Side-chain replacements in a minibinder for a Massilia head-tail connector protein

The starting design is a 70-residue minibinder with two helices joined by a short loop, and it has no confidently predicted position on its target, a head-tail connector protein from Massilia. All structures and outcomes here are computed, and none is measured in an assay. Each variant is built on and compared with the baseline, the best design so far.

Target sequence (possibly one domain of the protein): MTTRLIAPPVGMAVSLSAARTAARLNGSDFDAELEIDILAITEDAEFEMQRAIITRSYLATLDRFEQRIRLAPSPLQSVTSIRYLDSDGVERTVPKEDYFVNSVATPGWVEPAIGKQWPAALLRTGAVNVEFISGYGANDGSTPAPIKKYLLAKIKEAYAPAGTATSPHLVRLLDPFKVYS

Starting binder: SEEEIERLRKAIKILRFIVKMIFAMKDYLYSKDDFSDETEKIIEILRELRREAAKYSRKYRRELIALRQQ

A model of the two together, with the target as the first chain:
């Protein structure tokens, strides 16, 4: 199974204002640099947790249906569509009433609804495509407080005076959010 | 010196542009219809390059702040 991002998210996981405060910056002299630091530190945290913070759409591609399809990164919000090539090579869409989405689990998953089965799909690479949405919300207001604390602490470290000690233990703030497989 | 401050500002600006370009390249690779294992390996290399560029950008920013406080 290969999962890819359809489009980059638009919002930031922490606000520029909060980041300036954490960095102890006055005015806008470093705003462009700070925006890049937010994106970089956020990407590192997302990789560490196997989570999407700002909501975005993904496409999972499988060669065949599995009884339960696990969808990462977490948290799963919704499944937009499940498309497949039938045995004649014609693209079909699984009706939404034919599958059940568990967006509470970590990772979330989808399976056939009660009394339903996955349809017969053509046996080939990429025959099944699941489009789904993951994330906590559209902007920094939706970022969980412990994750926000971690991001802001990393920004504070990045902007600390030369010779300031760094903490190798900050990443442990992410431990409750890590998705184990 | 003012010359040293200006050199650091230019270096930081270049490194910031490189990081932005790496994010744009990653976004492009994700948008392709022919996504593959090779594509995934390229994305991992781009992530490492971004980390290195960000590391030097942070280093030069610290040096710039120290010089402006003299």
């Amino acid at each position: 199974m290969t999962t890819r991002l359809i489009a980059p998210p638009v919002g930031m996981a922490v606000s520029l204002s909060a980041a300036r405060t954490a960095a102890r910056l006055n005015g806008s002299d470093f705003d462009a640099e700070l925006e890049i630091d937010i994106l970089a530190i956020t990407e590192d945290a997302e990789f560490e947790m196997q989570r999407a913070i700002i909501t975005r759409s993904y496409l999972a591609t499988l060669d065949r249906f599995e009884q339960r399809i696990r969808l990462a990164p977490s948290p799963l919000q919704s499944v937009t569509s499940i498309r497949y090539l039938d045995s004649d090579g014609v693209e079909r869409t699984v009706p939404k009433e034919d599958y059940f989405v568990n967006s509470v689990a970590t990772p979330g998953w989808v399976e056939p609804a009660i009394g339903k089965q996955w349809p017969a799909a053509l046996l080939r690479t990429g025959a099944v495509n699941v489009e789904f949405i993951s994330g906590y919300g559209a902007n920094d207001g939706s970022t969980p407080a412990p994750i926000k604390k971690y991001l802001l602490a990393k920004i504070k470290e990045a902007y600390a005076p030369a010779g300031t000690a760094t903490s190798p233990h900050l990443v442990r703030l992410l431990d409750p959010f890590k998705v184990y497989s | 010196s003012e010359e040293e401050i200006e050199r650091l500002r230019k270096a930081i600006k270049i490194l910031r542009f490189i990081v932005k370009m790496i994010f744009a390249m990653k976004d492009y690779l994700y948008s392709k219809d022919d996504f593959s294992d090779e594509t995934e390996k390229i994305i991992e290399i781009l992530r490492e390059l971004r980390r290195e560029a960000a590391k030097y950008s942070r280093k030069y920013r610290r040096e710039l702040i120290a010089l402006r406080q003299q």

Variant 1. Predicted binding verdict for R50V with R58F: worsened. Two arginines in the binder's second helix give way to hydrophobic side chains. Neither design settles reliably on the target, so there are no contacts to explain the difference.

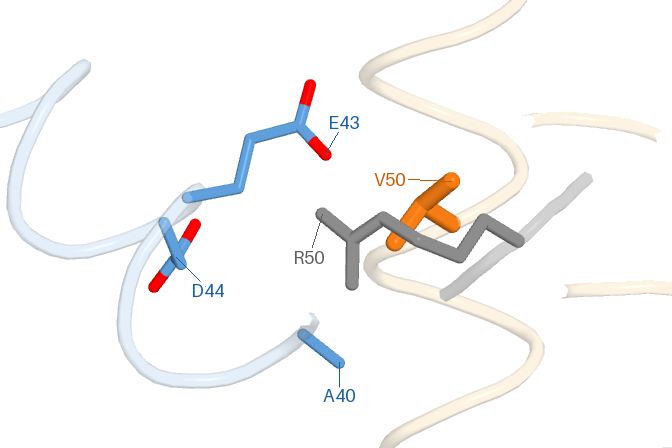
Binder R50V near target A40, E43 and D44, with the old side chain gray, the new one orange and target residues blue. These views use one predicted model apiece and draw its polar contacts as dashes; some don't hold up in repeat predictions, and the text doesn't count them.

Variant 2. The calculations indicate that D37E favors complex formation. The binder now takes a confident position, with its E37, early in the second helix, lying against target strand residue T2. Glutamate keeps the charge and adds one methylene, which may supply the reach for this contact. This variant becomes the baseline.

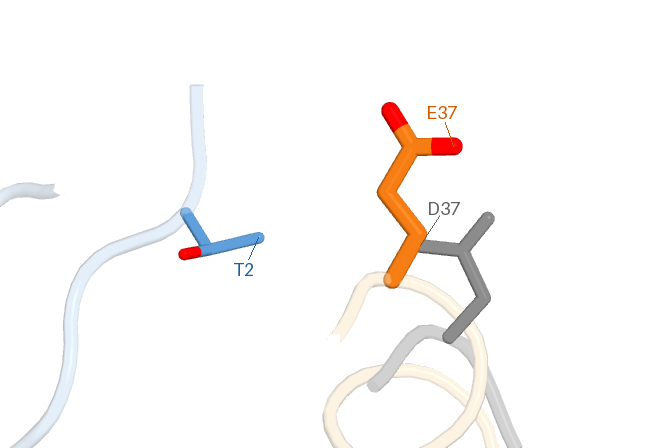
Binder D37E and target T2.

Variant 3. R62Q with A66V is predicted to impair binding. Near the end of the second helix, binder R62 rests on target A158 and hydrogen-bonds to the backbone of A160, P161 and T164; the shorter glutamine keeps only the A160 bond. Binder V66 loses alanine's contact with target A162. New contacts form elsewhere, but binder Y30 and E40 lose links to the target's T2–R4 strand. Either replacement could be responsible.

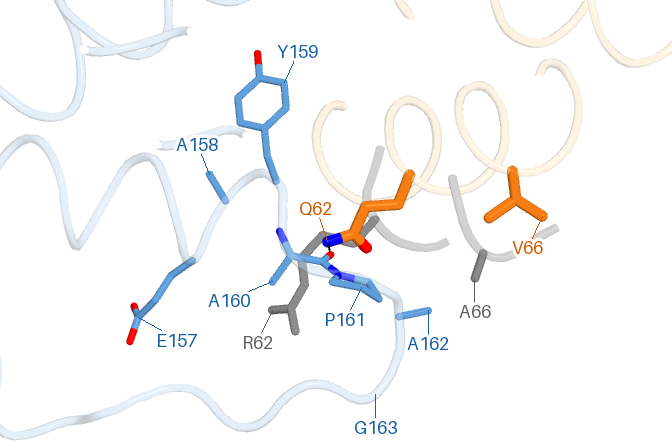
Binder R62Q and A66V beside target E157 through G163.

Variant 4. Predicted binding verdict for R16Y with K20L: much worse. In the baseline's first helix, R16 forms a salt bridge with target E33, and K20 lies against target I36. The variant removes both positive charges opposite an acidic target helix and has no reliable placement. This pair alone cannot apportion the loss.

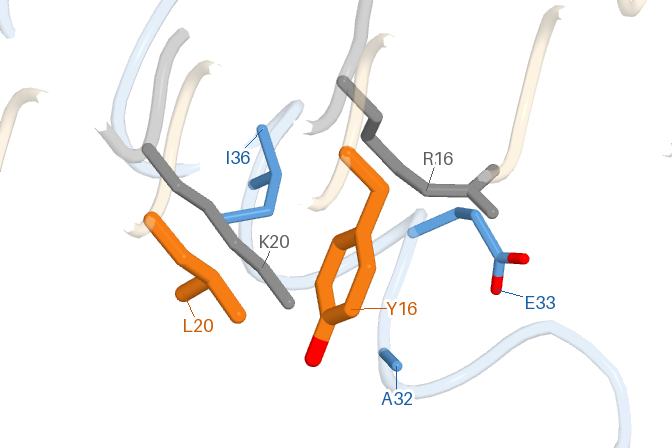
Binder R16Y and K20L with target A32, E33 and I36.

Variant 5. By calculation, R16Y alone disfavors complex formation. Tyrosine cannot reproduce the salt bridge to target E33, and in this baseline no dependable arrangement takes its place. The drop is smaller than in variant 4, suggesting that K20L adds harm there.

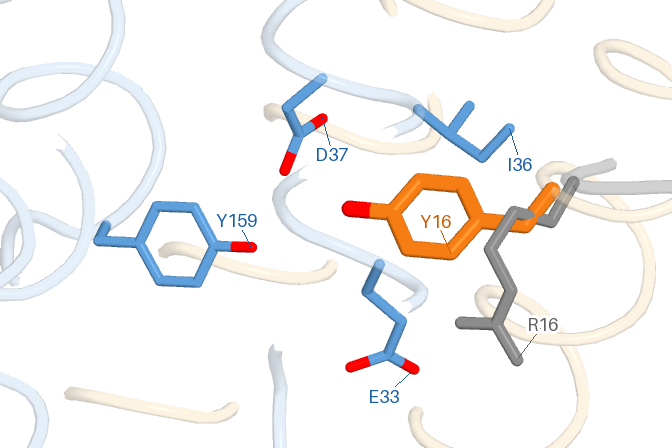
Binder R16Y with target E33, I36, D37 and Y159.

Variant 6. E44H is expected to weaken binding. Binder E44, in the second helix, has no steady contact with the target, yet the histidine variant loses its defined position. The contacts do not explain this.

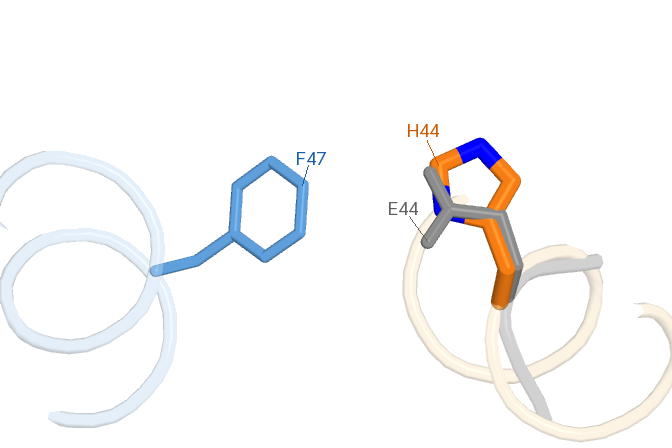
Binder E44H near target F47, with the variant laid onto the baseline's pose.

Variant 7. Predicted binding verdict for Y30E with R47D: much worse. Binder Y30, at the end of the first helix, lies against target R4 and L5 and makes a backbone hydrogen bond to R4. Binder R47 rests on target F47. Smaller acidic side chains plausibly cover these surfaces poorly, and aspartate may be repelled by nearby target E43 and D44. The placement becomes uncertain.

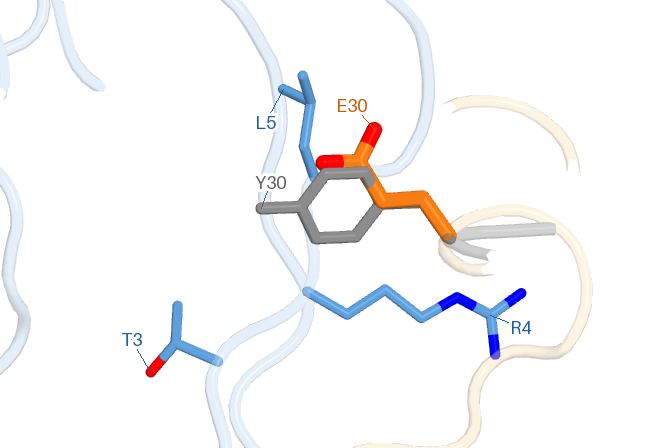
Binder Y30E near target T3, R4 and L5, with the variant laid onto the baseline's pose.

Variant 8. The calculations indicate that R16Y with Y30N disfavors complex formation. The binder gives up both the arginine paired with target E33 and the ring over target R4 and L5, and it finds no confident position. Since R16Y alone already ranks lower, little can be concluded about asparagine.

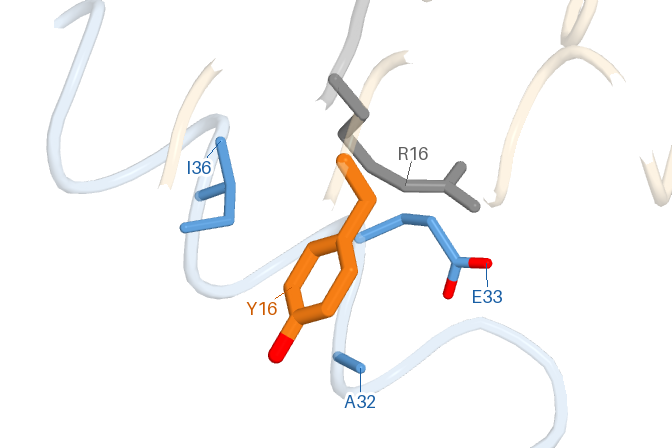
Binder R16Y with target A32, E33 and I36.

Variant 9. K20Y with R50H is predicted to impair binding severely. Binder K20 touches target I36, while binder R50 lies on target A40 and E43, hydrogen-bonds to the A40 backbone and forms salt bridges with E43 and D44. Histidine, shorter and mostly neutral, is unlikely to sustain that network, though the tyrosine may also contribute. No reliable complex remains.

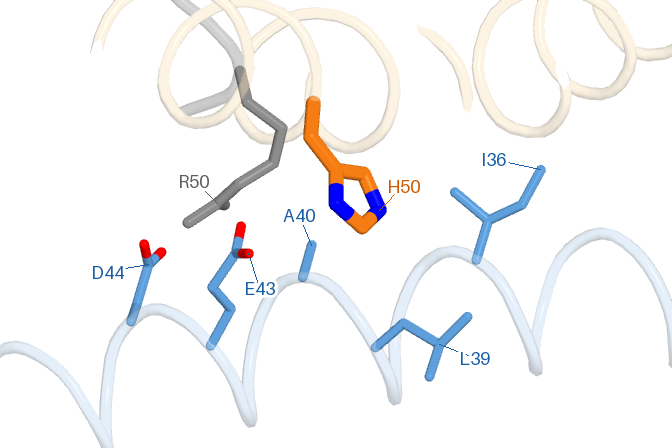
Binder R50H with target I36, L39, A40, E43 and D44.

Variant 10. Predicted binding verdict for V19F with D27F: much worse. Both positions lie in the binder's first helix, V19 against target I36 and D27 against target loop residue P8. With two phenylalanines the binder no longer docks confidently, perhaps because one or both rings are too bulky.

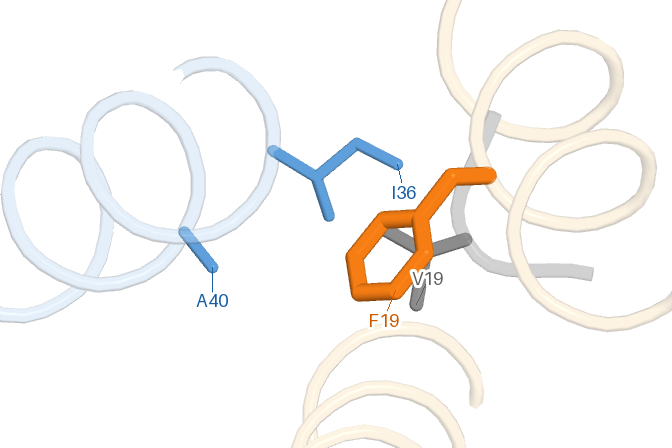
Binder V19F with target I36 and A40.

Variant 11. By calculation, S36D with A54S strongly favors complex formation. Binder loop position 36 only grazes target T2, and second-helix position 54 only grazes target A40, both before and after. Elsewhere, packing on target E43 passes from binder R50 to R47, binder R62 gains contact with target A162, and binder I65 with target P161. These shifts suggest better seating, but they hardly explain so large a gain or credit either replacement. Both enter the baseline.

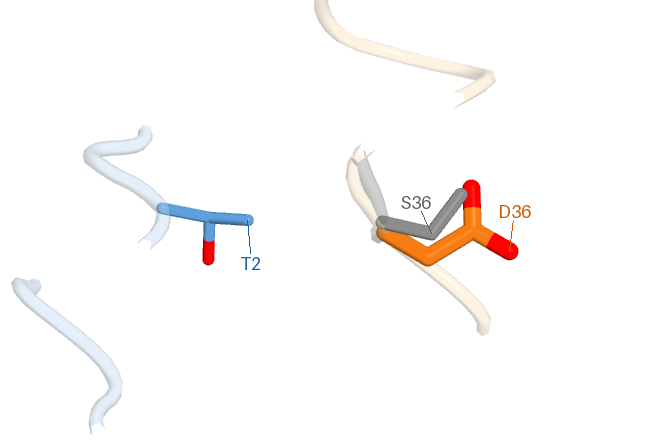
Binder S36D and target T2.

Variant 12. F35L with A66Q is expected to weaken binding greatly. In the binder's loop, F35 spans target T2 and R4, whereas leucine reaches only R4. Binder Y30 and K32 lose their backbone hydrogen bonds to R4, and Y30 its packing there. Binder Q66 keeps target A162 and adds P161 and a hydrogen bond to the G163 backbone. The losses cluster around the loop, which hints at F35L without isolating it.

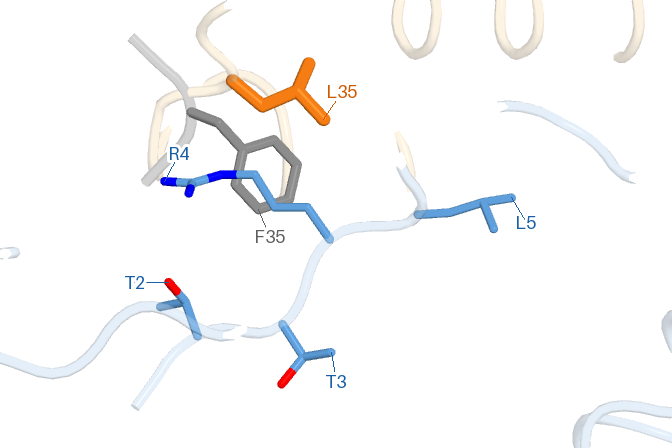
Binder F35L with target T2, T3, R4 and L5.

Variant 13. Predicted binding verdict for S31D with I65L: much worse. Binder S31 just brushes target R4, and binder I65 sits against target Y159 and P161. The variant has no trustworthy placement. Aspartate might disturb the end of the first helix, or leucine's different branching might fit poorly; the pair leaves this open.

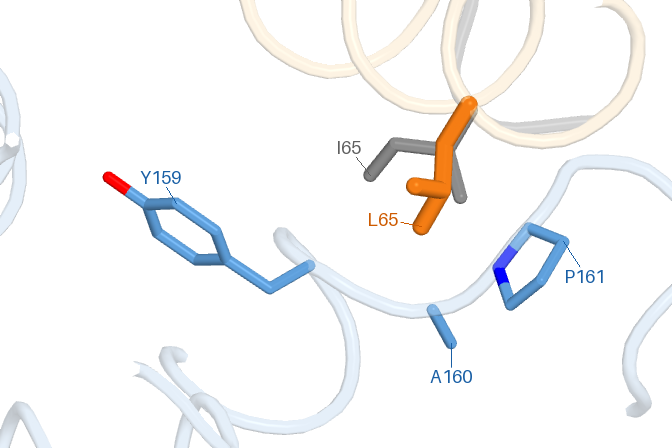
Binder I65L near target Y159, A160 and P161, with the variant laid onto the baseline's pose.

Variant 14. The calculations indicate that F35D strongly disfavors complex formation. Aspartate keeps contact with target T2 but loses R4, despite their opposite charges. Binder Y30 also lets go of target R4, and binder E37 of target T2, while contacts gained with target A32, E33 and Y159 do not compensate. Together with variant 12, this suggests that the phenyl ring helps seat the whole loop region against the strand.

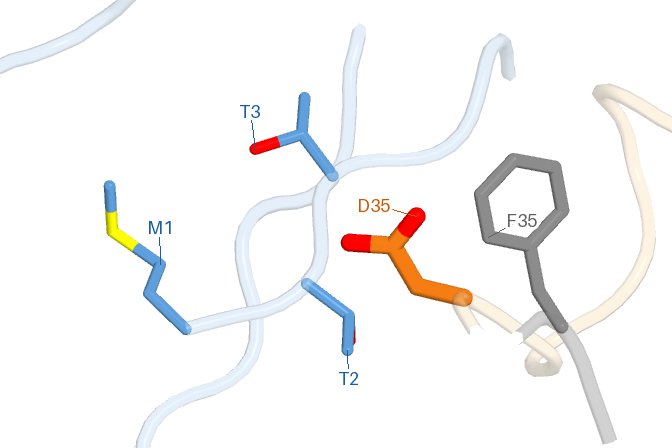
Binder F35D with target M1, T2 and T3, with the old binder laid onto the new pose.

Variant 15. R62V is predicted to impair binding severely. Binder R62 hydrogen-bonds to the backbone of target E157, A160, P161 and T164, while valine, with no side-chain donors, merely touches A162. Binder R61 also loses its bond to the target A158 backbone, and binder I65 its contact with target P161. Arginine's length and multiple donors appear to anchor this end of the helix, consistent with variant 3.

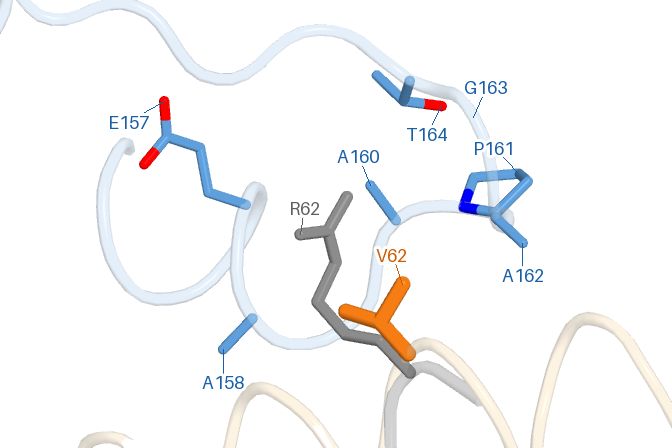
Binder R62V with target E157, A158 and A160 through T164.

Variant 16. Predicted binding verdict for Y30F with Q69Y: much worse. Binder position 30 keeps the ring that lay on target R4 and L5 and loses only a hydroxyl; its hydrogen bond to R4 involves backbone. Binder Q69, near the C terminus, only skims target P161. The contacts do not account for the loss of a confident position.

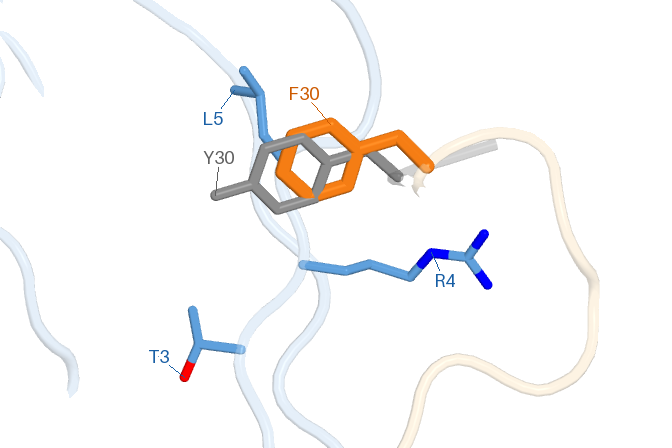
Binder Y30F near target T3, R4 and L5, with the variant laid onto the baseline's pose.

Variant 17. By calculation, D36P with E40Q strongly disfavors complex formation. Binder D36 grazes target T2, and binder E40 lies on T2 and hydrogen-bonds to the T3 backbone; neither new residue holds a steady contact. Binder F35 and E37 also leave T2, and binder Y30 stops packing on target R4, despite gains at target A32 and Y159. Proline may distort the loop, or neutral glutamine may accept the hydrogen bond less well.

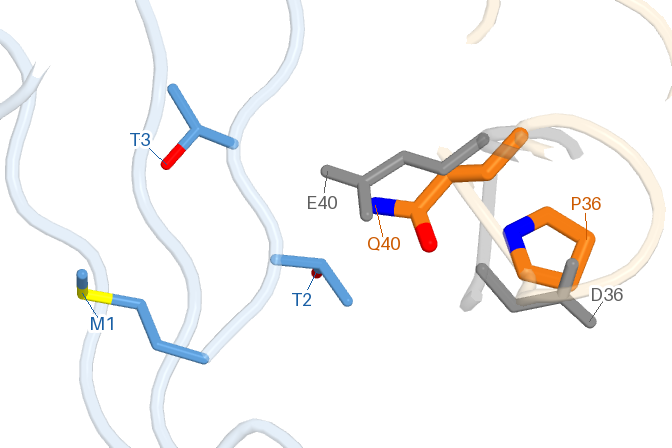
Binder E40Q and D36P with target M1, T2 and T3.

Variant 18. R16Y with V19A is predicted to improve binding. Binder Y16 gives up the salt bridge but lies across target E33, I36 and D37 and hydrogen-bonds to D37, while binder A19 retreats to a light touch on I36. Binder A66 gains target P161, and binder R61 loses its links to target D37 and A158. Alanine, one helical turn away, may make room for the ring. However, the baseline has also gained S36D and A54S since variant 5, so the reversal for R16Y cannot be assigned to V19A alone. Both replacements are kept.

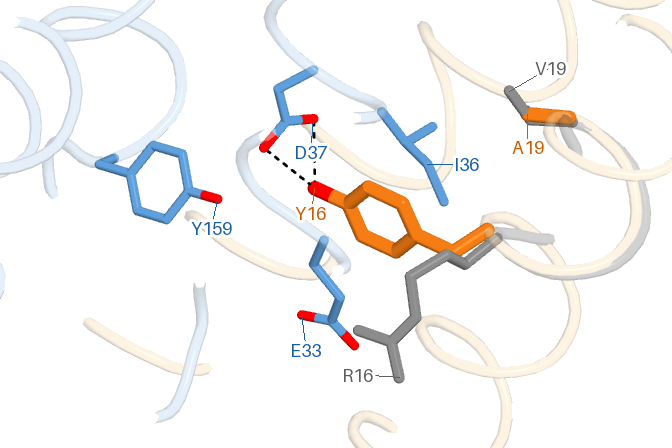
Binder R16Y and V19A with target E33, I36, D37 and Y159.

Variant 18 is the best design overall, carrying R16Y, V19A, S36D, D37E and A54S. It has a confidently modelled interface and far better predicted binding than the start.

Final binder: SEEEIERLRKAIKILYFIAKMIFAMKDYLYSKDDFDEETEKIIEILRELRREASKYSRKYRRELIALRQQ

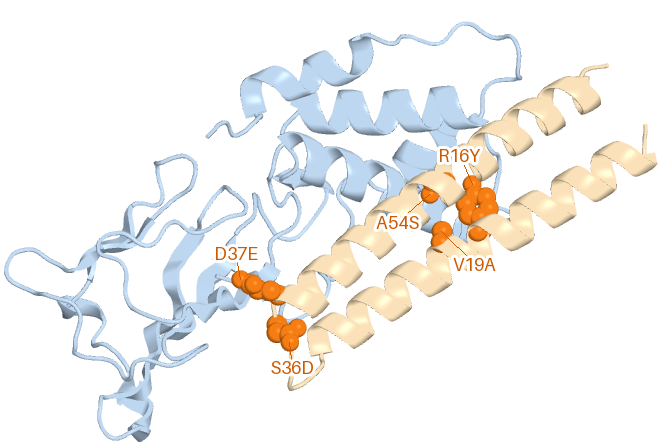
The final complex, with the target pale blue, the binder pale orange and side chains that differ from the start as orange spheres.

The predictions favor a binder that engages three parts of this target. At the target's T2–L5 strand, they favor aromatic side chains at binder Y30 and F35, backbone hydrogen bonds from binder positions 30 to 32 to target R4, and glutamates at binder 37 and 40 against target T2. F35 and E37 are each supported by a single replacement.

Along the acidic target helix from E33 to F47, they favor long, positively charged side chains: binder K26, R50 and R51 pair with target E43 or D44, binder R61 pairs with target E33, and binder R47 covers target F47. Binder F23 adds hydrophobic contact with target L39. Most of these roles are read from the model and are not tested individually. Tyrosine at binder 16 is favored only in the design that also has A19, D36 and S54.

At the target's E157–T164 segment, they favor arginine at binder 62 to hydrogen-bond with the backbone, with binder R58, I65, A66 and Q69 covering target A158, Y159, P161 and A162.

The clearest things to avoid are a small hydrophobic residue at binder 62 and an acid in place of the ring at binder 35. Paired replacements also caution against aromatic bulk at binder 19 or 27, proline at 36, and removing positive charge at 20, 47 or 50. Even positions with little or no target contact, such as binder 36, 44 and 54, deserve care, since changes there can shift the predicted outcome.